User: The target is a bacterial protein annotated as an isopropylmalate/homocitrate/citramalate synthase, possibly just one domain of it. Where does this 68-residue minibinder sit on it?

Target: MKGVEIVKAYYNSFNQKDWQGMLDLLDENIRHESNQGDVRVGKEKFTAFLQKMDESYEETLTDMVFLAEETGTRVAVEFVVNGIYKKGEEGLPEAHGQTYVLPAGAFLEVKDGKITRVTTYYNLTLWIELVSK

Starting binder: SEIDLRDMSDEEFEAMVDALLRFAREQGDFQLYMRIVYLRRLWNKGDIERAQRVFRRVRELVREYLEQ

A model of the two together, with the target as the first chain:
């Protein structure tokens, strides 16, 4: 399966809330990053991230555009996040079911039919502003 | 012993926030990172009362890491 097809399946699983389908496409040592500079390595930490995401937010990605270089090992994705902020925690903005629309993207690496890196880019300051109303 | 944010200059606050953000990145703790960005937003808007509450929570979480 070419890298772009794997990445498309990954984000389709996200939109179906099929967390296991996402995890099945990941390398055991998946490097999970954001443009904030944080790094988490391994499926265990990725699973914990997904559990927190599922608990706190309900997000659907639209307007997705997939780009790949010639070898198909590096993939870029642009999309729009359509979300609902379901549950807050102490020290975060309060959740009362407010919706948000946020442009985002990601850079991914695919080797041997598995995603080995996901670096997600989004404007966290904007997100905080959108949910703090 | 609480640190009162009203006793900090903007320069002191930003230096503290930079150090906290670095720490959160090193731990890979996205939720802690989000709290620190929210703290900075509250400070910049002058909502010091809410900033103080968020800062207390951030300190608790950092303390948990240091006690491991």
């Amino acid at each position: 399966m070419k890298g772009v097809e794997i990445v498309k399946a990954y984000y389709n699983s996200f939109n179906q809330k099929d967390w296991q389908g996402m995890l099945d496409l990941l390398d055991e040592n998946i490097r999970h990053e954001s443009n904030q500079g944080d790094v988490r390595v391994g499926k265990e930490k990725f699973t914990a991230f997904l559990q927190k995401m599922d608990e706190s937010y309900e997000e659907t990605l639209t307007d997705m555009v997939f780009l790949a270089e010639e070898t198909g090992t590096r993939v870029a994705v642009e999309f729009v996040v359509n979300g609902i902020y379901k549950k807050g925690e102490e020290g975060l903005p309060e959740a009362h079911g407010q919706t948000y629309v946020l442009p985002a993207g990601a850079f991914l690496e695919v080797k041997d039919g598995k995603i080995t890196r996901v670096t997600t880019y989004y404007n966290l300051t904007l997100w905080i502003e959108l949910v703090s109303k | 012993s609480e640190i009162d944010l009203r006793d900090m200059s903007d320069e002191e606050f930003e230096a503290m926030v930079d150090a906290l953000l670095r720490f959160a990145r090193e731990q890979g703790d996205f939720q802690l990172y989000m709290r620190i960005v929210y703290l900075r937003r509250l400070w910049n808007k002058g909502d010091i009362e809410r900033a103080q509450r968020v800062f207390r929570r951030v300190r608790e979480l950092v303390r948990e890491y240091l006690e491991q």

Model: Mainly through its second helix, it covers the target's loop from E89 to P93, the helix bearing L124 and I128, and the stretch around Q36. The structures here are computed, and each verdict on binding is a prediction drawn from a modeled interface.

User: Each design mutates the running best, initially the starting binder. Take F30L+R35G. In helix 2, F30 packs on target Y122, while R35 forms a salt bridge with target E89, hydrogen-bonds to the E90 backbone and rests on G91 and L92.

Model: It ranks far worse, with no reliable pose. Glycine removes the charged side chain and favors helices poorly, a plausible cause, though F30L may contribute.

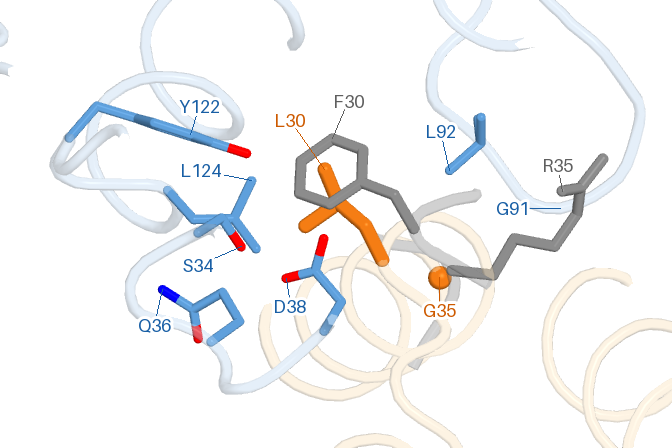
F30L+R35G near target Y122, G91 and L92, with old side chains gray, new ones orange and target residues blue. Here and below, any dashes link polar atoms that lie close in one sampled model; the text goes by what most predictions agree on, which may be fewer bonds.

User: What about Q31K+R41Q+V54I? Q31 touches target K52, R41 touches target E129, and V54, in helix 3, meets target G91.

Model: Predicted affinity falls sharply. K31 pairs with target E89, Q41 lies on target T125 and I128, and I54 keeps the G91 contact, but binder Y38 loses it. The bulkier isoleucine may disturb how that loop sits.

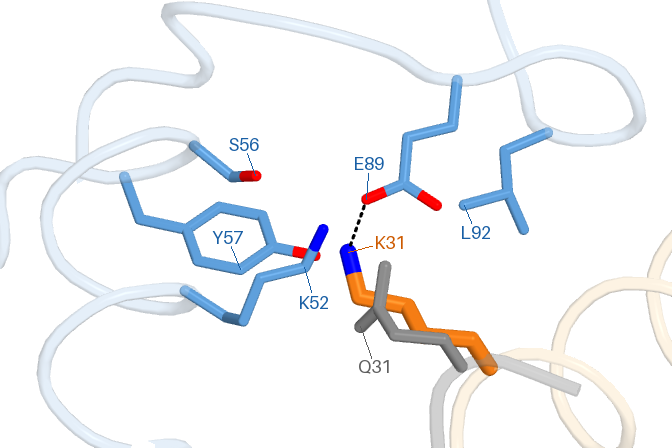
Q31K with target K52, Y57 and E89.

User: And R25H+Y38R+R57E? R25, in helix 1, lies against target Q36 and G37. Y38 covers target G91, L92, P93 and I128. R57 contacts target G91 and pairs with E90.

Model: This is predicted to be very harmful, and the placement is uncertain. Arginine probably suits the largely nonpolar patch poorly, and E57 would face a like charge at target E90.

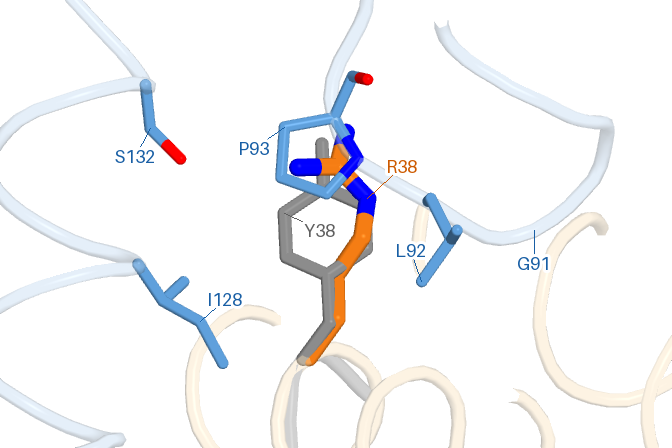
Y38R, laid onto the earlier design's pose, with target G91, L92, P93 and I128.

User: How does Y33N+R35N fare? Y33 rests on target Q36 and L124, and R35 holds the target's E89 loop.

Model: It ranks much worse and yields no dependable pose. Asparagine is short and neutral, so it likely replaces neither the ring's packing nor the salt bridge.

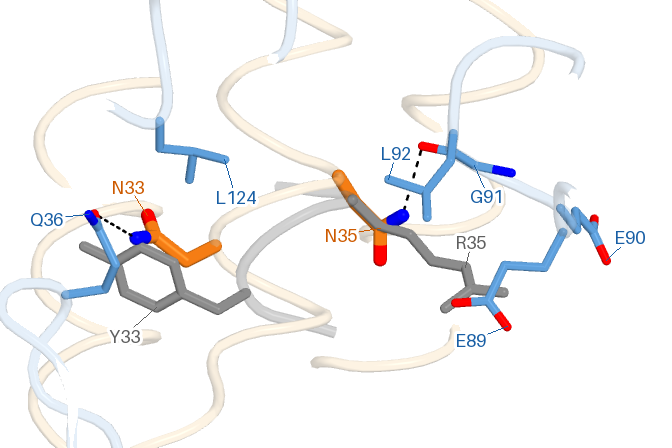
Y33N+R35N with target Q36, E89, E90 and L124.

User: G28K+Y33A+R35Y changes those positions too, along with loop residue G28, whose backbone hydrogen-bonds to target R40.

Model: Predicted affinity drops steeply. K28 touches target D38, A33 only grazes target Q36 and L124, and Y35 hydrogen-bonds to target E89 without a charge to pair with it. Binder R25 also leaves target Q36 and G37. These losses apparently outweigh new contacts elsewhere.

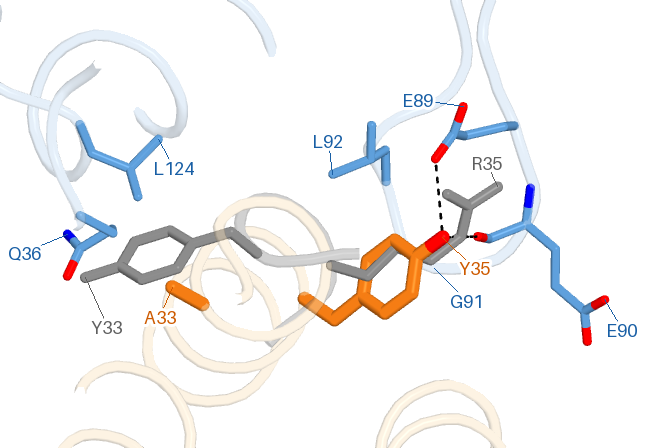
R35Y+Y33A with target Q36, E89, L92 and L124.

User: Next is Y33M+M34L+Y38H. Y33 meets target Q36 and L124, M34 sits among target L92, L124 and W127, and Y38 spans target G91 to P93 and I128.

Model: It is predicted to be harmless, ranking about level, and is not carried forward. M33 packs on target Q36 and D38, and L34 keeps methionine's partners. H38 hydrogen-bonds to the target's G91 backbone and covers L92 and P93, so a flat ring may preserve much of tyrosine's role.

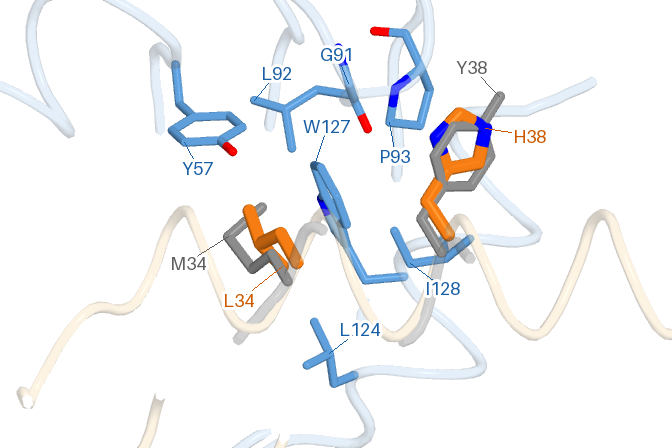
Y38H+M34L with target G91, L92, P93, L124 and W127.

User: What of R25L+Y38M? R25 borders target Q36 and G37, and Y38 lies between the target's P93 loop and I128.

Model: The pair ranks far worse, without a trustworthy pose. Flexible methionine may be a poor stand-in for a ring, although leucine also removes a long, charged side chain.

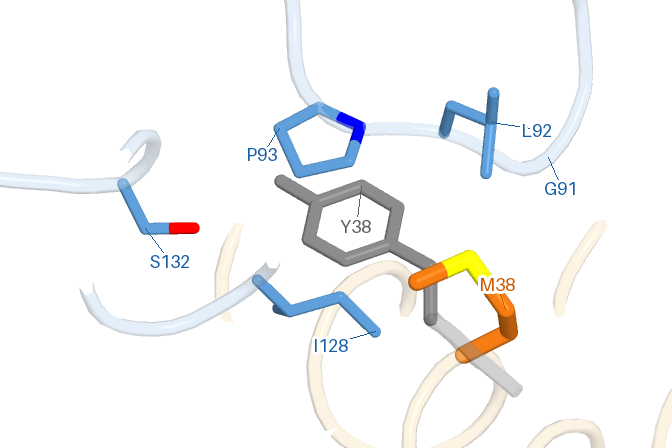
Y38M with target G91, L92, P93 and I128.

User: And F30M+V54F, where F30 touches target Y122 and V54 touches target G91?

Model: Predicted affinity falls a long way, and no convincing pose emerges. Phenylalanine might crowd the target loop, as isoleucine may have, but neither was tested alone.

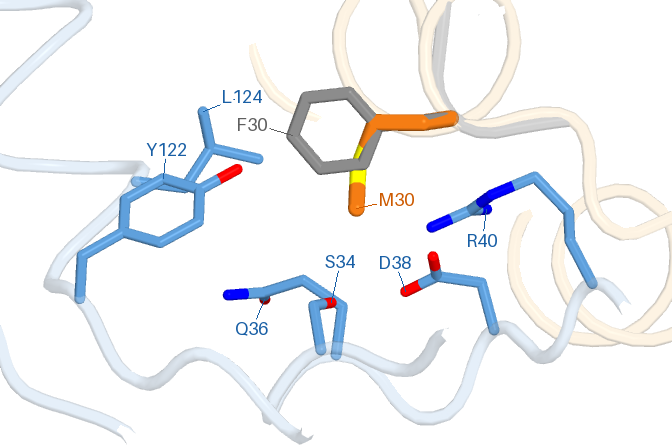
F30M, laid onto the earlier design's pose, with target Q36, D38 and Y122.

User: Consider G28V+Q31Y+Y38T. G28 bonds to target R40, Q31 meets target K52, and Y38 covers the patch around target P93.

Model: These are predicted to be strongly harmful together, leaving the pose unresolved. Threonine is probably too small for that patch, and valine may restrict the binder's loop.

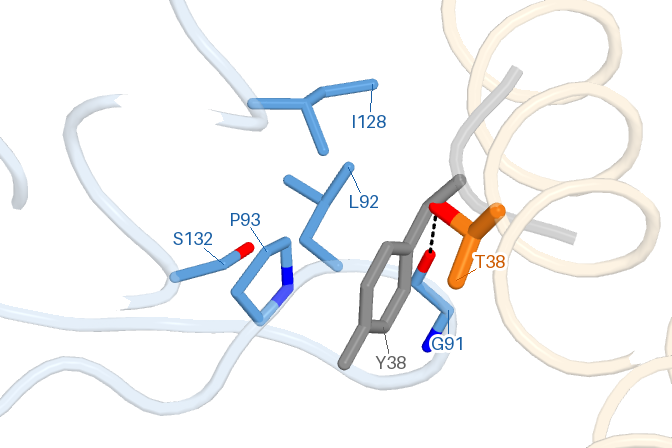
Y38T with target G91, L92, P93 and I128.

User: How about R25K+R41M? R25 contacts target Q36 and G37, and R41 contacts target E129.

Model: Predicted affinity holds roughly steady, so the starting binder stays the running best. K25 still touches target G37, and M41 lies along target I128 and E129. Position 41 seems not to require a positive charge.

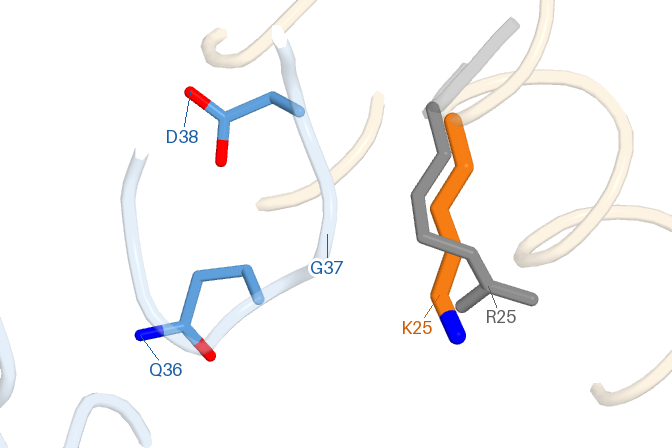
R25K with target Q36, G37 and D38.

User: What happens with F30R+M34R? F30 packs on target Y122, and M34 on target L92, L124 and W127.

Model: It ranks better and becomes the running best. R30 rests on target F49. R34 keeps target L124 and W127 and hydrogen-bonds to target Y57, while binder Q31 gains bonds to target Y57 and E89. Arginine's stem can pack like methionine while its tip reaches polar groups, which may explain the gain, though the mutations share the credit.

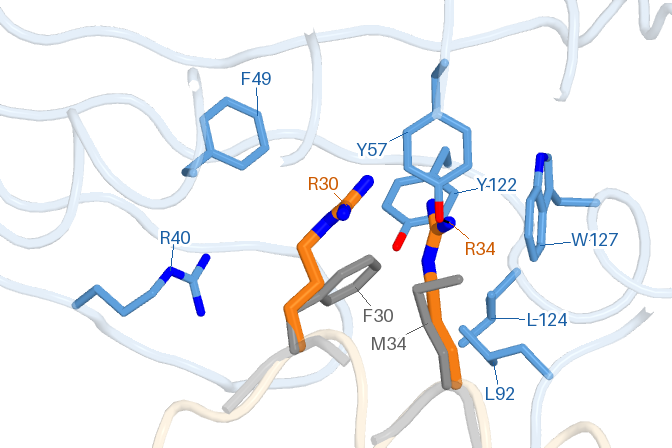
M34R+F30R with target F49, Y57, L124 and W127.

User: Then R30G+R41Y+N44R? R30 touches target F49. R41 now packs on target I128 and forms a salt bridge with E129. N44 has no lasting target contact.

Model: Predicted affinity rises, making this the running best. The G30 backbone hydrogen-bonds to target D38, Y41 lies on target I128 and S132, and R44 still has no steady partner. Binder R34 gains a salt bridge with target D38, and binder G28 trades target R40 for a backbone-to-backbone bond with V39. Removing the side chain at 30 may let the binder settle against that strand, but no mutation is isolated.

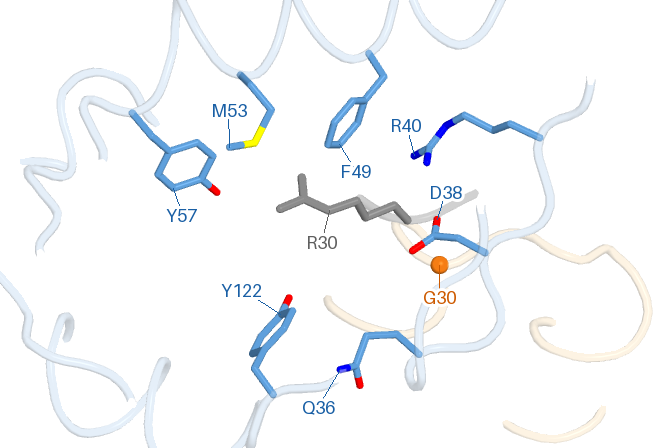
R30G with target D38, R40 and F49.

User: What about Y33E+E60R? Y33 packs on target Q36 and L124, and E60, in helix 3, sits near the like-charged target E90.

Model: It ranks worse. E33 keeps target Q36 but loses L124, R60 finds no stable partner, and binder G28 loses its bond to target V39. Reduced nonpolar packing may be the cost.

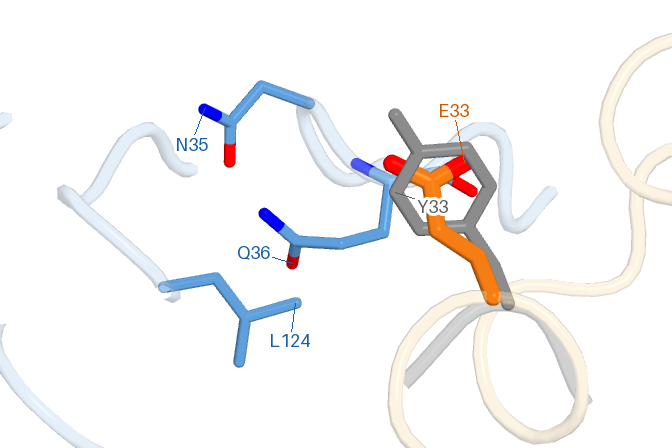
Y33E with target N35, Q36 and L124.

User: And D29F+R35N+R57L? Loop residue D29 brushes target G37 and D38, while R35 and R57 pair with target E89 and E90 respectively.

Model: The combination is predicted to be harmful. F29 hardly reaches target G37, N35 keeps only the bond to the target's E90 backbone, and L57 merely packs on E90. The binder's backbone bonds to target D38 and V39 also disappear. Leaving the acidic loop without its salt bridges is a likely contributor.

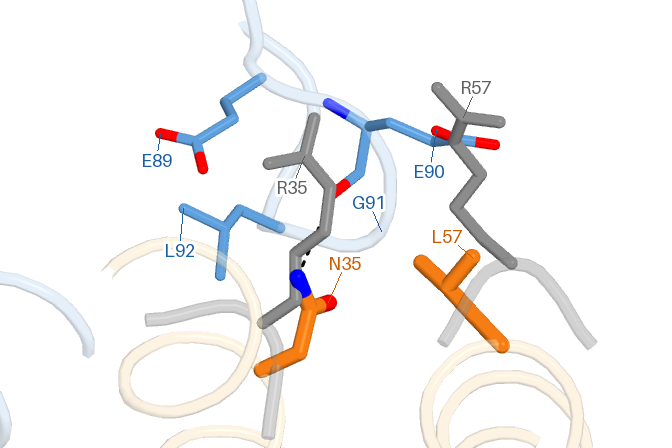
R35N+R57L with target E89, E90, G91 and L92.

User: How does Q31G+E60R do? Q31 now only skims target D38 and L92, and E60 is near target E90.

Model: It ranks about the same and is not kept. G31 grazes target D38, and R60 forms a salt bridge with target E90, to no evident net benefit. Since E60R is tolerated here, Y33E looks the likelier cause of the earlier drop.

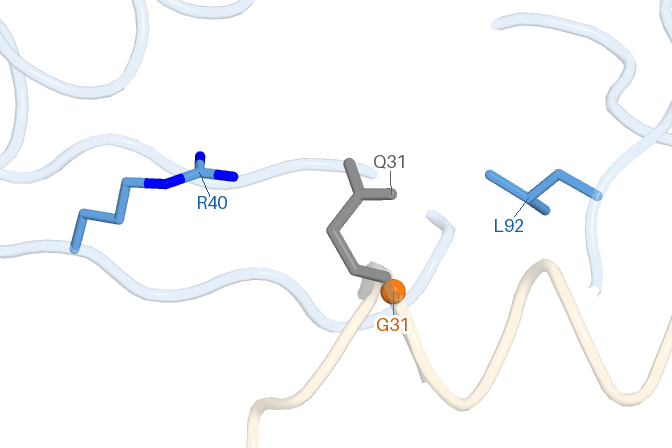
Q31G with target R40 and L92.

User: Take R34K+R35L+Y41S. R34 packs on target Q36 and L124, pairs with D38 and hydrogen-bonds to Y122. R35 grips the target's E89 loop, and Y41 covers target I128 and S132.

Model: Predicted affinity falls heavily. K34 packs on target L92, L124 and W127 without arginine's polar bonds. L35 keeps only packing on target G91 and L92, and S41 scarcely reaches target I128. All three give something up, so the losses probably add.

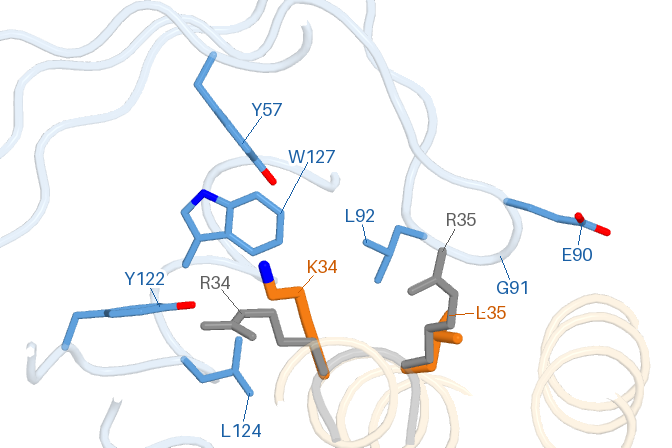
R34K+R35L with target E90, L92, Y122, L124 and W127.

User: What of D29E+R34M+Y38Q? D29 brushes target G37 and D38, R34 links target D38 and Y122, and Y38 covers the patch around target P93.

Model: It ranks much worse, with no credible placement. Methionine cannot make arginine's salt bridge, and glutamine offers no ring, so either could be responsible.

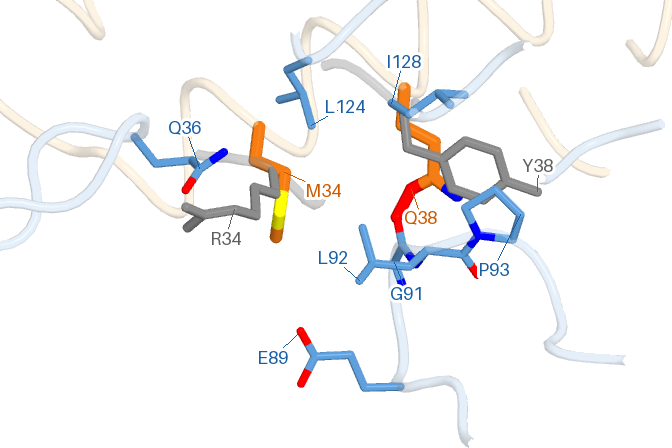
R34M+Y38Q with target Q36, L92, P93, L124 and I128.

User: And G28H+R35Q+Y38L? G28 bonds to the target's V39 backbone, R35 pairs with target E89, and Y38 contacts target G91 to P93 and I128.

Model: This is predicted to be severely harmful. H28 only packs on target V39, Q35 touches just target G91, and L38 keeps target L92, P93 and I128. Binder positions 38, 54 and 57 all lose target G91, suggesting a looser hold on that loop.

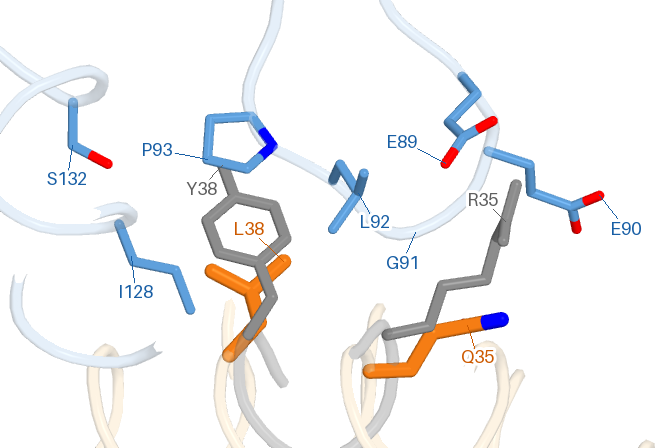
Y38L+R35Q with target E89, G91, L92, P93 and I128.

User: How about G30T+Y33F+Y38P? G30 bonds to target D38, Y33 rests on target Q36 and L124, and Y38 lies across target P93 and I128.

Model: Predicted affinity plunges, and the pose is undetermined. Proline likely distorts helix 2 as well as removing the aromatic ring, so this says little about the other mutations.

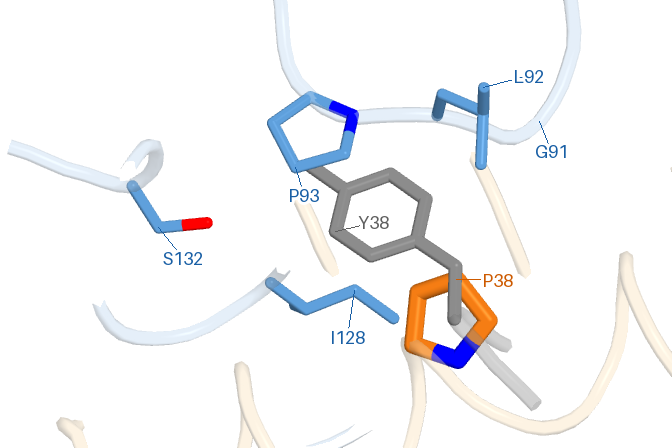
Y38P with target G91, L92, P93 and I128.

User: Which design is best overall, and what does this target want?

Model: The best carries F30G+M34R+R41Y+N44R. It ranks far better than the start, with a confidently predicted interface.

Final binder: SEIDLRDMSDEEFEAMVDALLRFAREQGDGQLYRRIVYLRYLWRKGDIERAQRVFRRVRELVREYLEQ

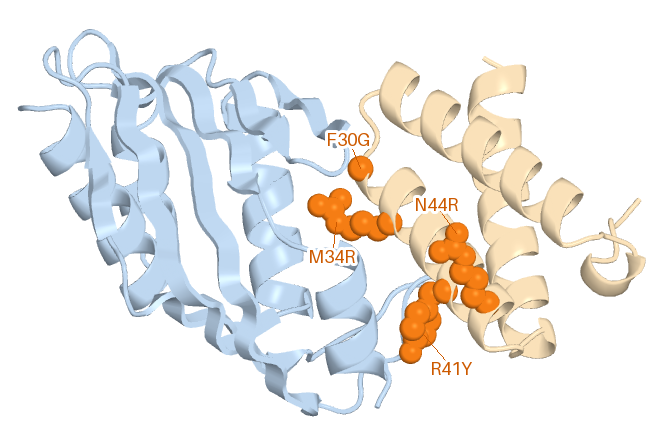
The whole final complex, with the target pale blue, the binder pale orange and side chains that differ from the start as orange spheres.

The predictions favor a binder whose second helix combines positive charges with broad packing surfaces, though every mutation was judged in combination. The target's acidic E89 and E90 suit binder R35 and R57, and every design replacing either ranks worse. Binder position 38 appears to need a flat aromatic ring over target L92 and P93, with histidine the only tolerated substitute among those tried.

Along the target helix, the favored side chains are binder Y33 and V37 against L124, and Y41 against I128 and S132, although V37 is never varied and methionine is tolerated at 33 and 41. Binder R34 joins packing on target L124 to polar bonds with D38 and Y122, while glycines at binder 28 and 30 bond through their backbones to target V39 and D38.

The predictions argue against side chains at binder 28, extra bulk at 54, small or acidic residues at 33, neutral residues at 35 and non-aromatic ones at 38.